# Nanobody swaps on the helical face of a YdhG-like protein

The nanobody covers a glutamate-rich helix, the loop after it, the nearby N-terminus and part of a later helix on its target, a YdhG-like domain-containing protein from a Bacteroidia bacterium. None of these binders has been made or assayed, so all structures and outcomes are computed.

Target: MNEKITDYIKNAPPGHREILEVLRGLILETVEGVVEEYKWRRPVFVKGSEFAYLRDASKHVALGFYKGHLLEDQKGLLEGEGIEMRHIKFHKLEDIDREQLKKWIAAASLG

Starting nanobody: QVQLVESGGGLVQPGRSLRLSCAASGYNVRYYHNAWYRQAPGKQRELVASISSEGSTKYADSVKGRFTISRDNGKNTVYLQMNSLKPEDTAVYYCNVYNTNYWGQGTQVTVSS

Backbone model:
Amino acid sequence: MNEKITDYIKNAPPGHREILEVLRGLILETVEGVVEEYKWRRPVFVKGSEFAYLRDASKHVALGFYKGHLLEDQKGLLEGEGIEMRHIKFHKLEDIDREQLKKWIAAASLG
Amino acid sequence: QVQLVESGGGLVQPGRSLRLSCAASGYNVRYYHNAWYRQAPGKQRELVASISSEGSTKYADSVKGRFTISRDNGKNTVYLQMNSLKPEDTAVYYCNVYNTNYWGQGTQVTVSS
């Protein structure tokens, strides 16, 4: 586990810390051989290439996907104005749909 | 800094019990997939038991019904209760955050007459 990511989570507001820990734990248990890196001032997850990041914003936590445009999103939950990058925001623990996120995380790690 | 410290190993007679502890710091065991592995001399390290972030458990066939993985979120500790120990359970036992390079130092369990 990357110490800079641990510190990033520790320094987040209490409500955001729990969300960040859930998301980090979910990524680590979903993607075999995932590597954690701290770059671009955020936690980044790598398998072959960077596929996901976490971001602690002032009012939410974001889980982002660098090739998010390739993910299946029938409900339109992914946000983003760029060509490839997409993200989803969480304001509270109850916003986390573990089964949906596992599917996106697994798919993103393959691209 | 993430640290995992195993304890509770020792020399015991067959049929006895031991409880291994893995004290964690630097992360909350509650939100992660935690695992116990073991390595006997001359053998590859093998998964013994794991507990997912949601609390689902898995066990190697050789230990099902005898070993129980659990965690105490208040103490930030992962446990392995080992009942009905056999000589074949002799190994160094390691706790690990699943799918990471984070391992404890190991604790020796020896089951012998």
């Amino acid at each position: 586990m990357n110490e800079k990511i641990t510190d990033y989570i520790k320094n987040a507001p209490p409500g955001h810390r729990e969300i960040l820990e859930v998301l980090r734990g979910l990524i680590l248990e979903t993607v075999e051989g995932v590597v954690e890196e701290y770059k671009w001032r955020r936690p980044v997850f790598v398998k072959g290439s960077e596929f996901a990041y976490l971001r602690d914003a002032s009012k939410h936590v974001a889980l982002g996907f660098y090739k998010g445009h390739l993910l299946e999103d029938q409900k339109g939950l992914l946000e983003g104005e760029g060509i490839e990058m997409r993200h989803i925001k969480f304001h509270k623990l109850e916003d986390i749909d573990r089964e949906q996120l596992k599917k996106w995380i697994a798919a993103a790690s393959l691209g | 800094q993430v640290q995992l410290v195993e304890s509770g190993g020792g020399l015991v007679q067959p049929g006895r019990s031991l409880r291994l502890s893995c004290a964690a710091s630097g992360y909350n065991v509650r939100y992660y997939h935690n695992a116990w592995y073991r390595q006997a001399p001359g053998k590859q390290r093998e998964l013994v038991a794991s507990i997912s972030s949601e609390g689902s458990t898995k066990y190697a066939d050789s230990v099902k019904g005898r070993f129980t993985i659990s965690r105490d979120n208040g103490k930030n500790t992962v446990y392995l209760q080992m009942n009905s120990l056999k000589p074949e359970d002799t190994a160094v036992y390691y706790c690990n955050v699943y799918n990471t390079n984070y391992w404890g130092q190991g604790t020796q369990v020896t089951v012998s007459s």

Numbering is sequential along each chain, with no antibody scheme. Swaps are always in the binder, and each candidate is built on and compared with the template, the best design so far.

## CDR1 and the edges of the site

The first candidate combines Y27L and Y31R. Tyr27 rests on target Met1, while Tyr31 lies against target Glu18, Glu21 and Val22, hydrogen bonding to Glu18. Should these swaps be adopted, the target is predicted to be held far more weakly. No reliable pose emerges. Arginine suits an acidic patch in principle, but may not replace a ring's packing.

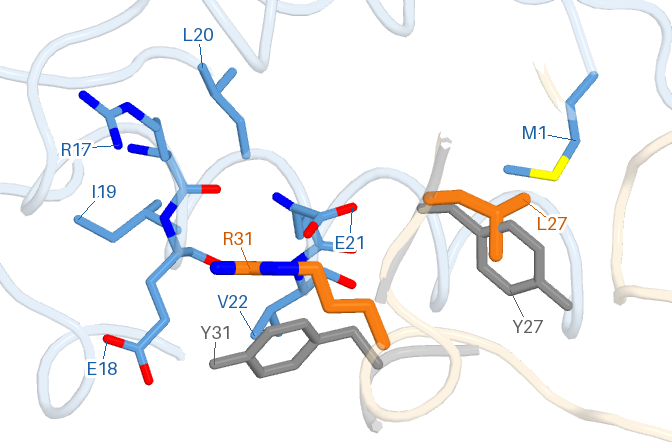
Y31R and Y27L overlaid on the earlier pose near target Met1, Glu18, Glu21 and Val22, with old side chains gray, new ones orange and target residues blue. Dashes in these pictures mark polar contacts in a single prediction; some don't hold up in repeat predictions, and the text doesn't count them.

Next come E54F and Y102W. Glu54 in CDR2 touches target Arg98 and salt-bridges Lys102; Tyr102 in CDR3 contacts target Met1 and hydrogen bonds to its backbone. As a result of the pair, predicted affinity roughly holds. Both new rings keep the packing but lose the polar bonds, which may therefore be dispensable. The template stays.

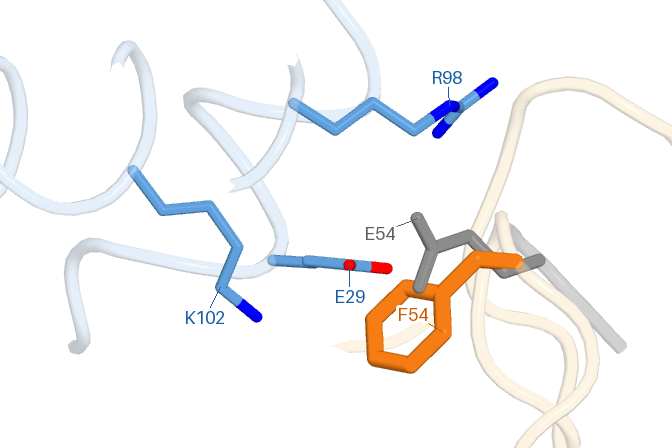
E54F beside target Glu29, Arg98 and Lys102.

G26A and N101D alter a glycine that grazes target Thr6 and an asparagine with no steady contact. Against the target, they make for a better binder in the model and become the template. Ala26 brushes target Thr6 and Lys10, Asp101 bonds to the Met1 backbone, and binder Asn28 gains a backbone hydrogen bond to target Glu21. The added bonds plausibly help.

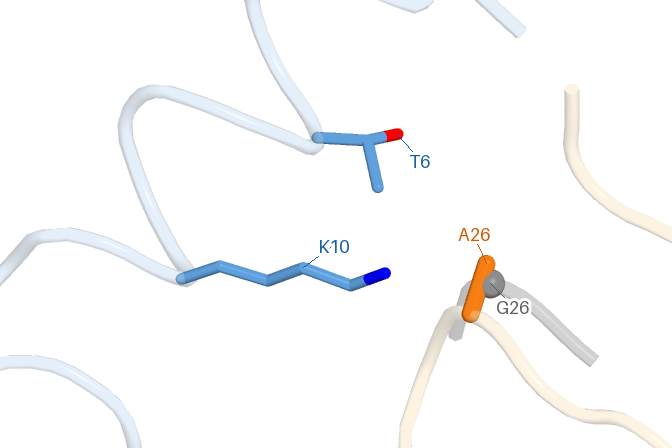
G26A beside target Thr6 and Lys10.

Y32W joins E54W. Tyr32 in CDR1 nestles among target Met1, Glu21, Arg24, Gly25 and Leu28 and hydrogen bonds to Glu21; Glu54 meets target Arg98 and Lys102. Judged against the template, this candidate's predicted hold is far looser, with no dependable pose. Since position 54 has accepted a ring before, crowding at 32 is the likelier cause.

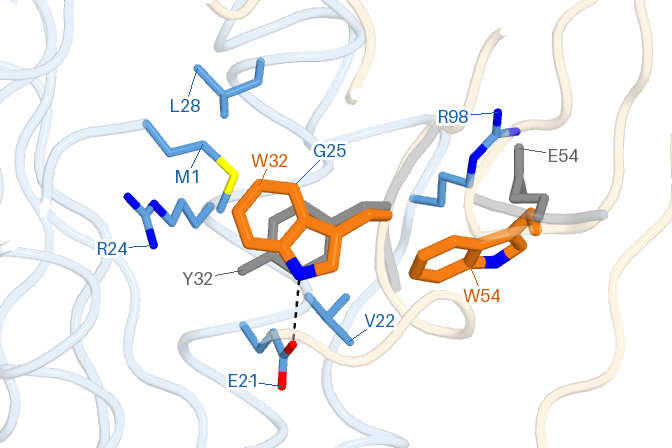
Y32W and E54W with target Glu21, Arg24, Gly25, Leu28 and Arg98.

Y27W and V97W replace residues that both lean on target Met1. Computed binding strength seems far lower than the template's. The tryptophans still reach Met1, but binder Gln1 loses its backbone bond to target Glu3, Asn28 loses its bond to target Glu21, and Tyr32 stops packing there. The extra bulk probably displaces CDR1.

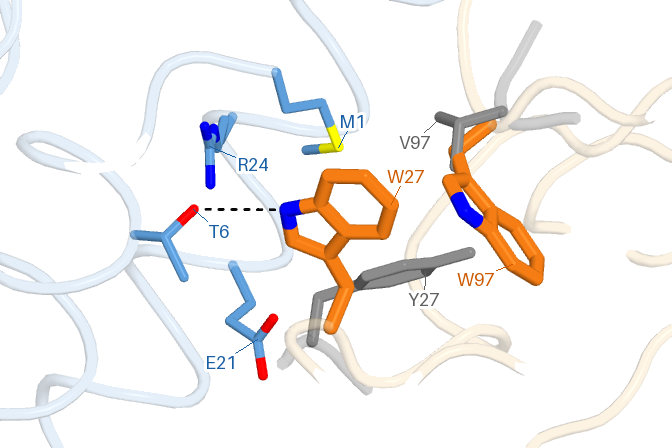
Y27W and V97W near target Met1, Thr6, Glu21 and Arg24.

Y32D and Y102S remove the ring over target Gly25 and another on target Met1. With these adopted, the expected grip is much weaker, and the model cannot settle on a pose. Aspartate would leave the packing site unfilled and bring negative charge near target Glu21.

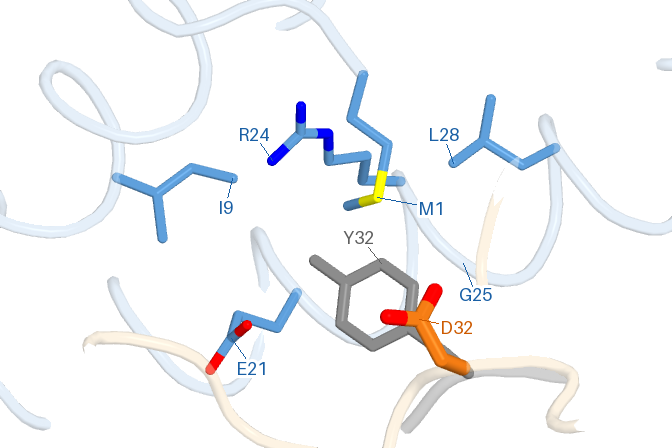
Y32D overlaid on the earlier pose among target Met1, Glu21, Arg24, Gly25 and Leu28.

N28T and H33K involve Asn28, whose backbone bonds to target Glu21, and His33, which touches and hydrogen bonds to target Glu29. Predicted affinity increases as a result, and both carry forward. Thr28 adds a side-chain bond to Glu21. Lys33 lies against Glu29 without the hydrogen bond, though its charge may suit this acidic surface. Binder Gln1 releases target Glu3.

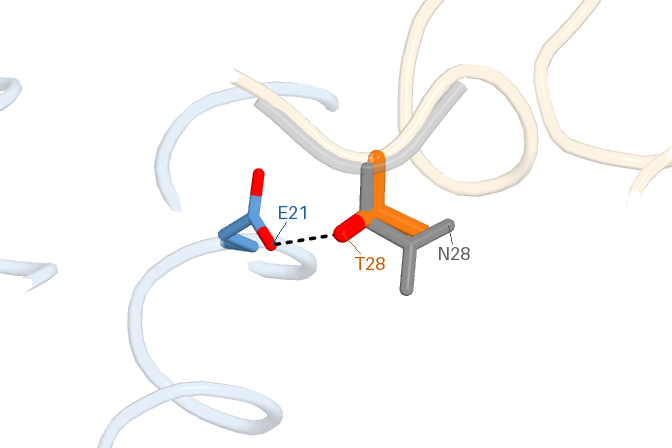
N28T beside target Glu21.

## The target's helix end and neighboring contacts

S53N is paired with N99T. Ser53 hydrogen bonds to target Glu29 and Arg98, while Asn99 bonds to the backbone of target Leu28, Val31 and Gly33 and touches Glu32. The pair makes for a far worse binder in the prediction. Asn53 keeps only a bond to Glu29, and Thr99 has no steady contact. Binder Glu54 also loses a salt bridge to target Arg98, and Tyr98 its bond to target Glu32. Threonine probably cannot reproduce the amide's backbone bonding.

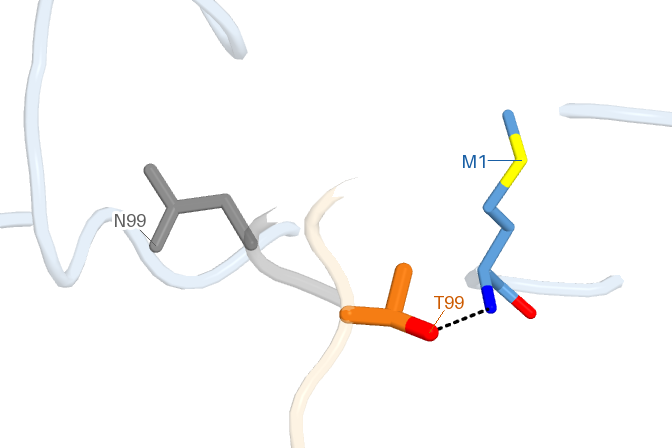
N99T near target Met1, with the old binder overlaid on the new pose.

A26G and R30E change an alanine skimming target Thr6 and Lys10 and an arginine with no lasting contact. The modelled hold is about as firm as the template's, which stays. The new residues engage just as little, although binder Glu54 now sits near like-charged target Glu29. This hints that Asp101 mattered more than Ala26 earlier.

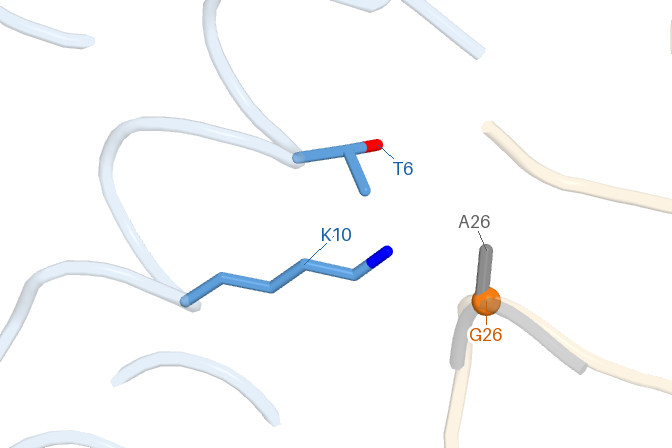
A26G beside target Thr6 and Lys10.

Y98E and N99Q affect Tyr98, which touches and hydrogen bonds to target Glu32, and Asn99, which bonds to the loop backbone. Predicted binding strength falls far below the template's. Glu98 meets target Leu28 but lies near Glu29, where repulsion is likely. Gln99 finds no stable contact, so an amide with extra length seems insufficient.

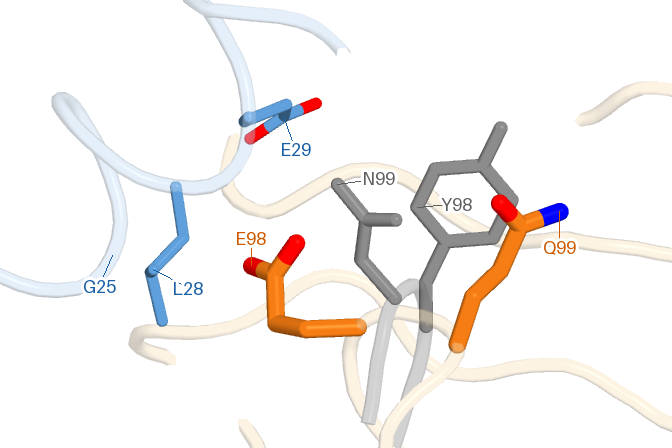
N99Q and Y98E near target Gly25, Leu28 and Glu29, with the old binder overlaid on the new pose.

Y98K and N99T revisit those contacts with target Glu32 and the loop backbone. Should they be adopted, a weaker hold is expected. Lys98 salt-bridges target Glu32, while Thr99 again fails to engage. Binder Gln3 gains a bond to the target's Met1 backbone, and Tyr102 leaves Met1. The salt bridge may partly offset losing Asn99.

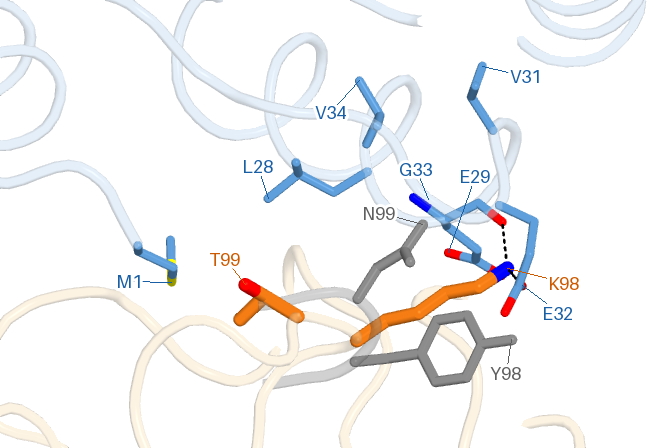
N99T and Y98K beside target Leu28, Glu29, Val31, Glu32 and Gly33.

## The target's N-terminus and central helix

Y27M and Y102D replace two tyrosines resting on target Met1. Computed affinity increases, making this the template. Met27 merely grazes target Glu21, while Asp102 touches Met1 and bonds to its backbone. A carboxylate plausibly suits the positively charged amino terminus, though neither swap is tested alone.

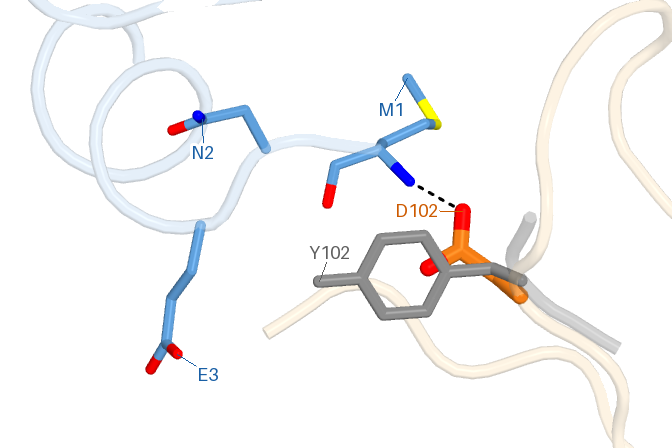
Y102D beside target Met1, Asn2 and Glu3.

Y32R and S53E replace the ring over target Gly25 and the serine linking target Glu29 and Arg98. They make for a far poorer predicted binder, with no trustworthy pose. Arginine may fit the ring's site badly, and glutamate would face the like charge of Glu29.

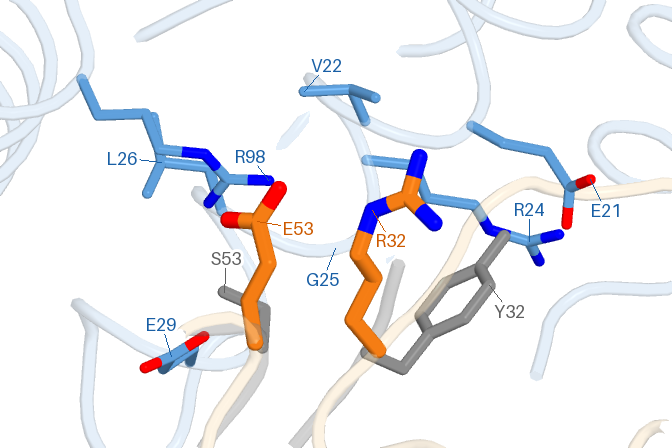
Y32R and S53E overlaid on the earlier pose near target Glu21, Gly25, Glu29 and Arg98.

Y31N and S52T change Tyr31, spread across target Glu18, Glu21 and Val22, and Ser52, which scarcely reaches target Glu29. Judged against the template, the modelled hold is looser. Asn31 bonds to Glu21 and keeps Val22 but loses Glu18. Thr52 presses on Glu29, and binder Glu54 sits unfavorably near that acid. Reduced coverage and repulsion could both contribute.

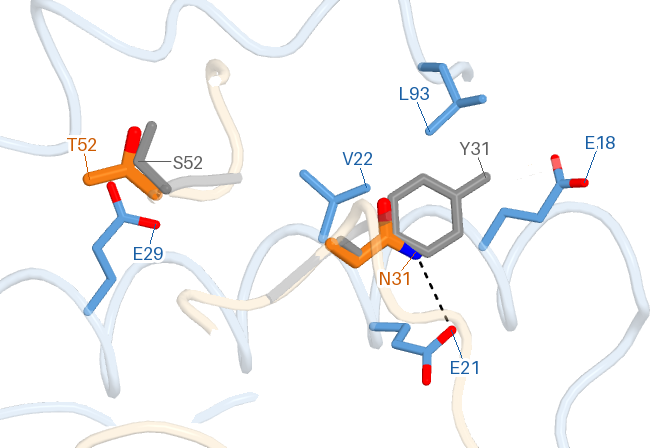
Y31N and S52T with target Glu18, Glu21, Val22 and Glu29.

T28K and S53R replace hydroxyl residues bonded to target Glu21 and to target Glu29 and Arg98, respectively. Predicted binding strength seems far lower, and the pose is uncertain. Despite the nearby acids, these long cations may not fit, and Arg53 would approach target Arg98.

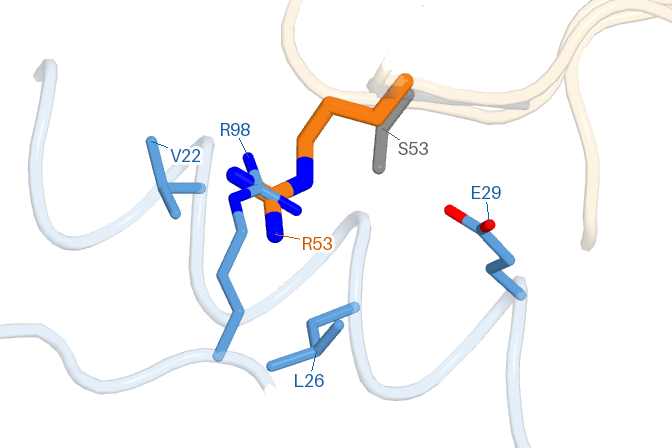
S53R overlaid on the earlier pose near target Val22, Leu26, Glu29 and Arg98.

T28N and Y31I alter the threonine bonded to target Glu21 and the tyrosine spanning target Glu18 to Val22. With both adopted, the target is expected to be held far more weakly. Asn28 hardly reaches Glu21, and Ile31 keeps Glu21 and Val22 but misses Glu18. Binder Arg30 gains a salt bridge to target Glu18, apparently too little compensation.

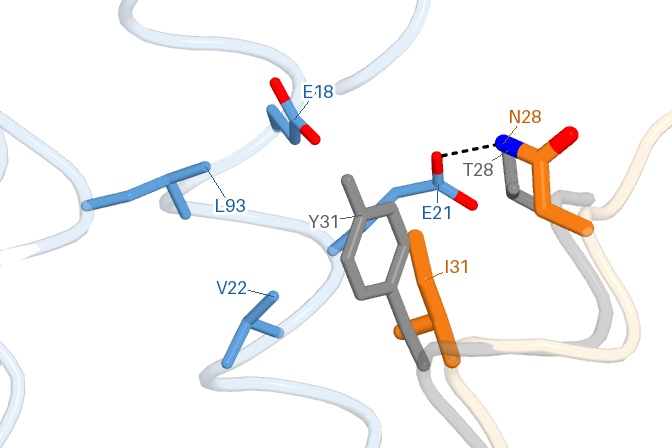
Y31I and T28N near target Glu18, Glu21, Val22 and Leu93.

Y31V and Y32L replace the neighboring rings that cover the target's helix from Glu18 to Leu28. Predicted affinity drops sharply as a result, and no convincing pose remains. Hydrophobicity alone seems a poor substitute for tyrosine's flat face and hydroxyl.

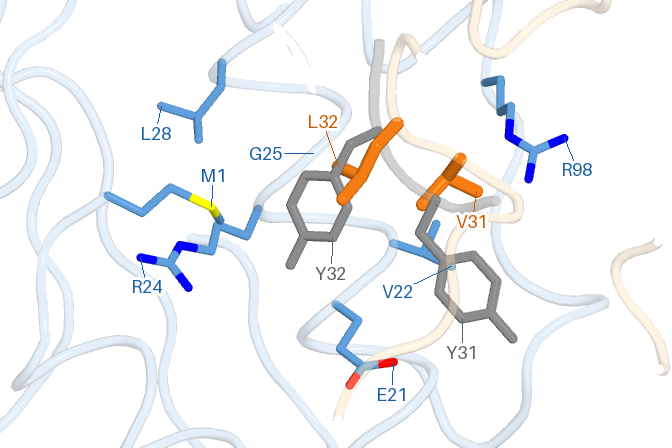
Y32L and Y31V with target Met1, Glu21, Val22, Arg24, Gly25 and Leu28.

Y32R and S52Q change the ring over target Gly25 and the serine at the edge of target Glu29. The computed result is a far worse binder, again without a reliable placement. Losing Tyr32 is the likely cause, although glutamine could add crowding.

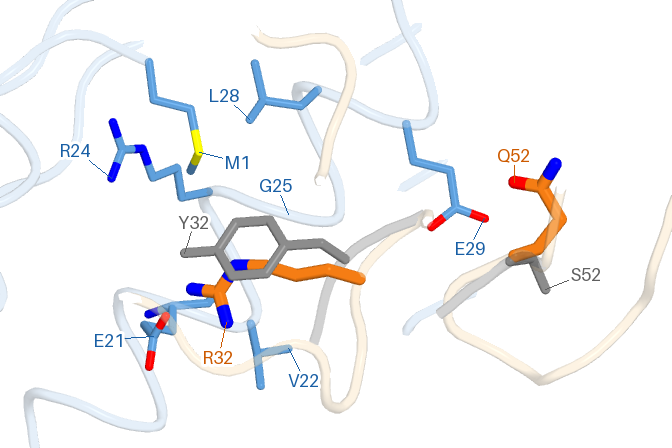
Y32R and S52Q overlaid on the earlier pose near target Glu21, Gly25, Leu28 and Glu29.

## What this surface asks of a binder

The best design carries G26A, Y27M, N28T, H33K, N101D and Y102D. It is predicted to bind far better than the start, with a confidently modelled interface.

Final nanobody: QVQLVESGGGLVQPGRSLRLSCAASAMTVRYYKNAWYRQAPGKQRELVASISSEGSTKYADSVKGRFTISRDNGKNTVYLQMNSLKPEDTAVYYCNVYNTDDWGQGTQVTVSS

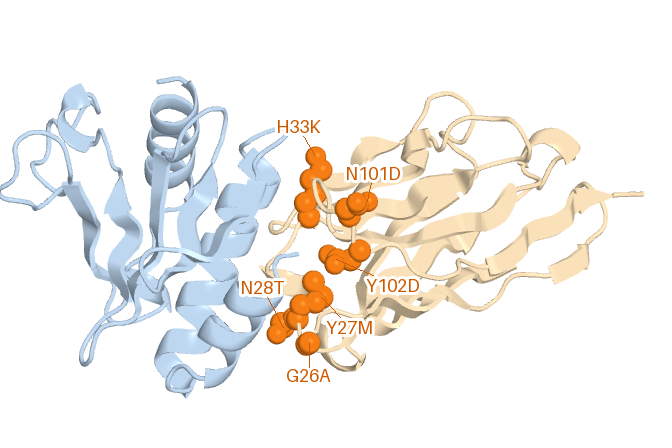
The final complex, target pale blue and binder pale orange, with side chains that differ from the start as orange spheres.

Swaps always come in pairs here, so individual preferences are inferences. The predictions favor keeping binder Tyr31 and Tyr32 against the central helix, a small Ser53 between target Glu29 and Arg98, and Asn99 bonded to the backbone where that helix ends. Every candidate replacing one of these fares worse.

Around that core, they favor binder Thr28 at target Glu21, Lys33 by target Glu29 and Tyr98 on target Glu32. Target Met1 suits packing from binder Val2, Val97 and Thr100, with aspartates at 101 and 102 alongside. Binder positions 26, 30 and 54 look more forgiving.

The predictions argue against tryptophans at binder positions 27 and 97 together, larger side chains at 53, and acids at 32, 53 or 98, where they would face the target's glutamates.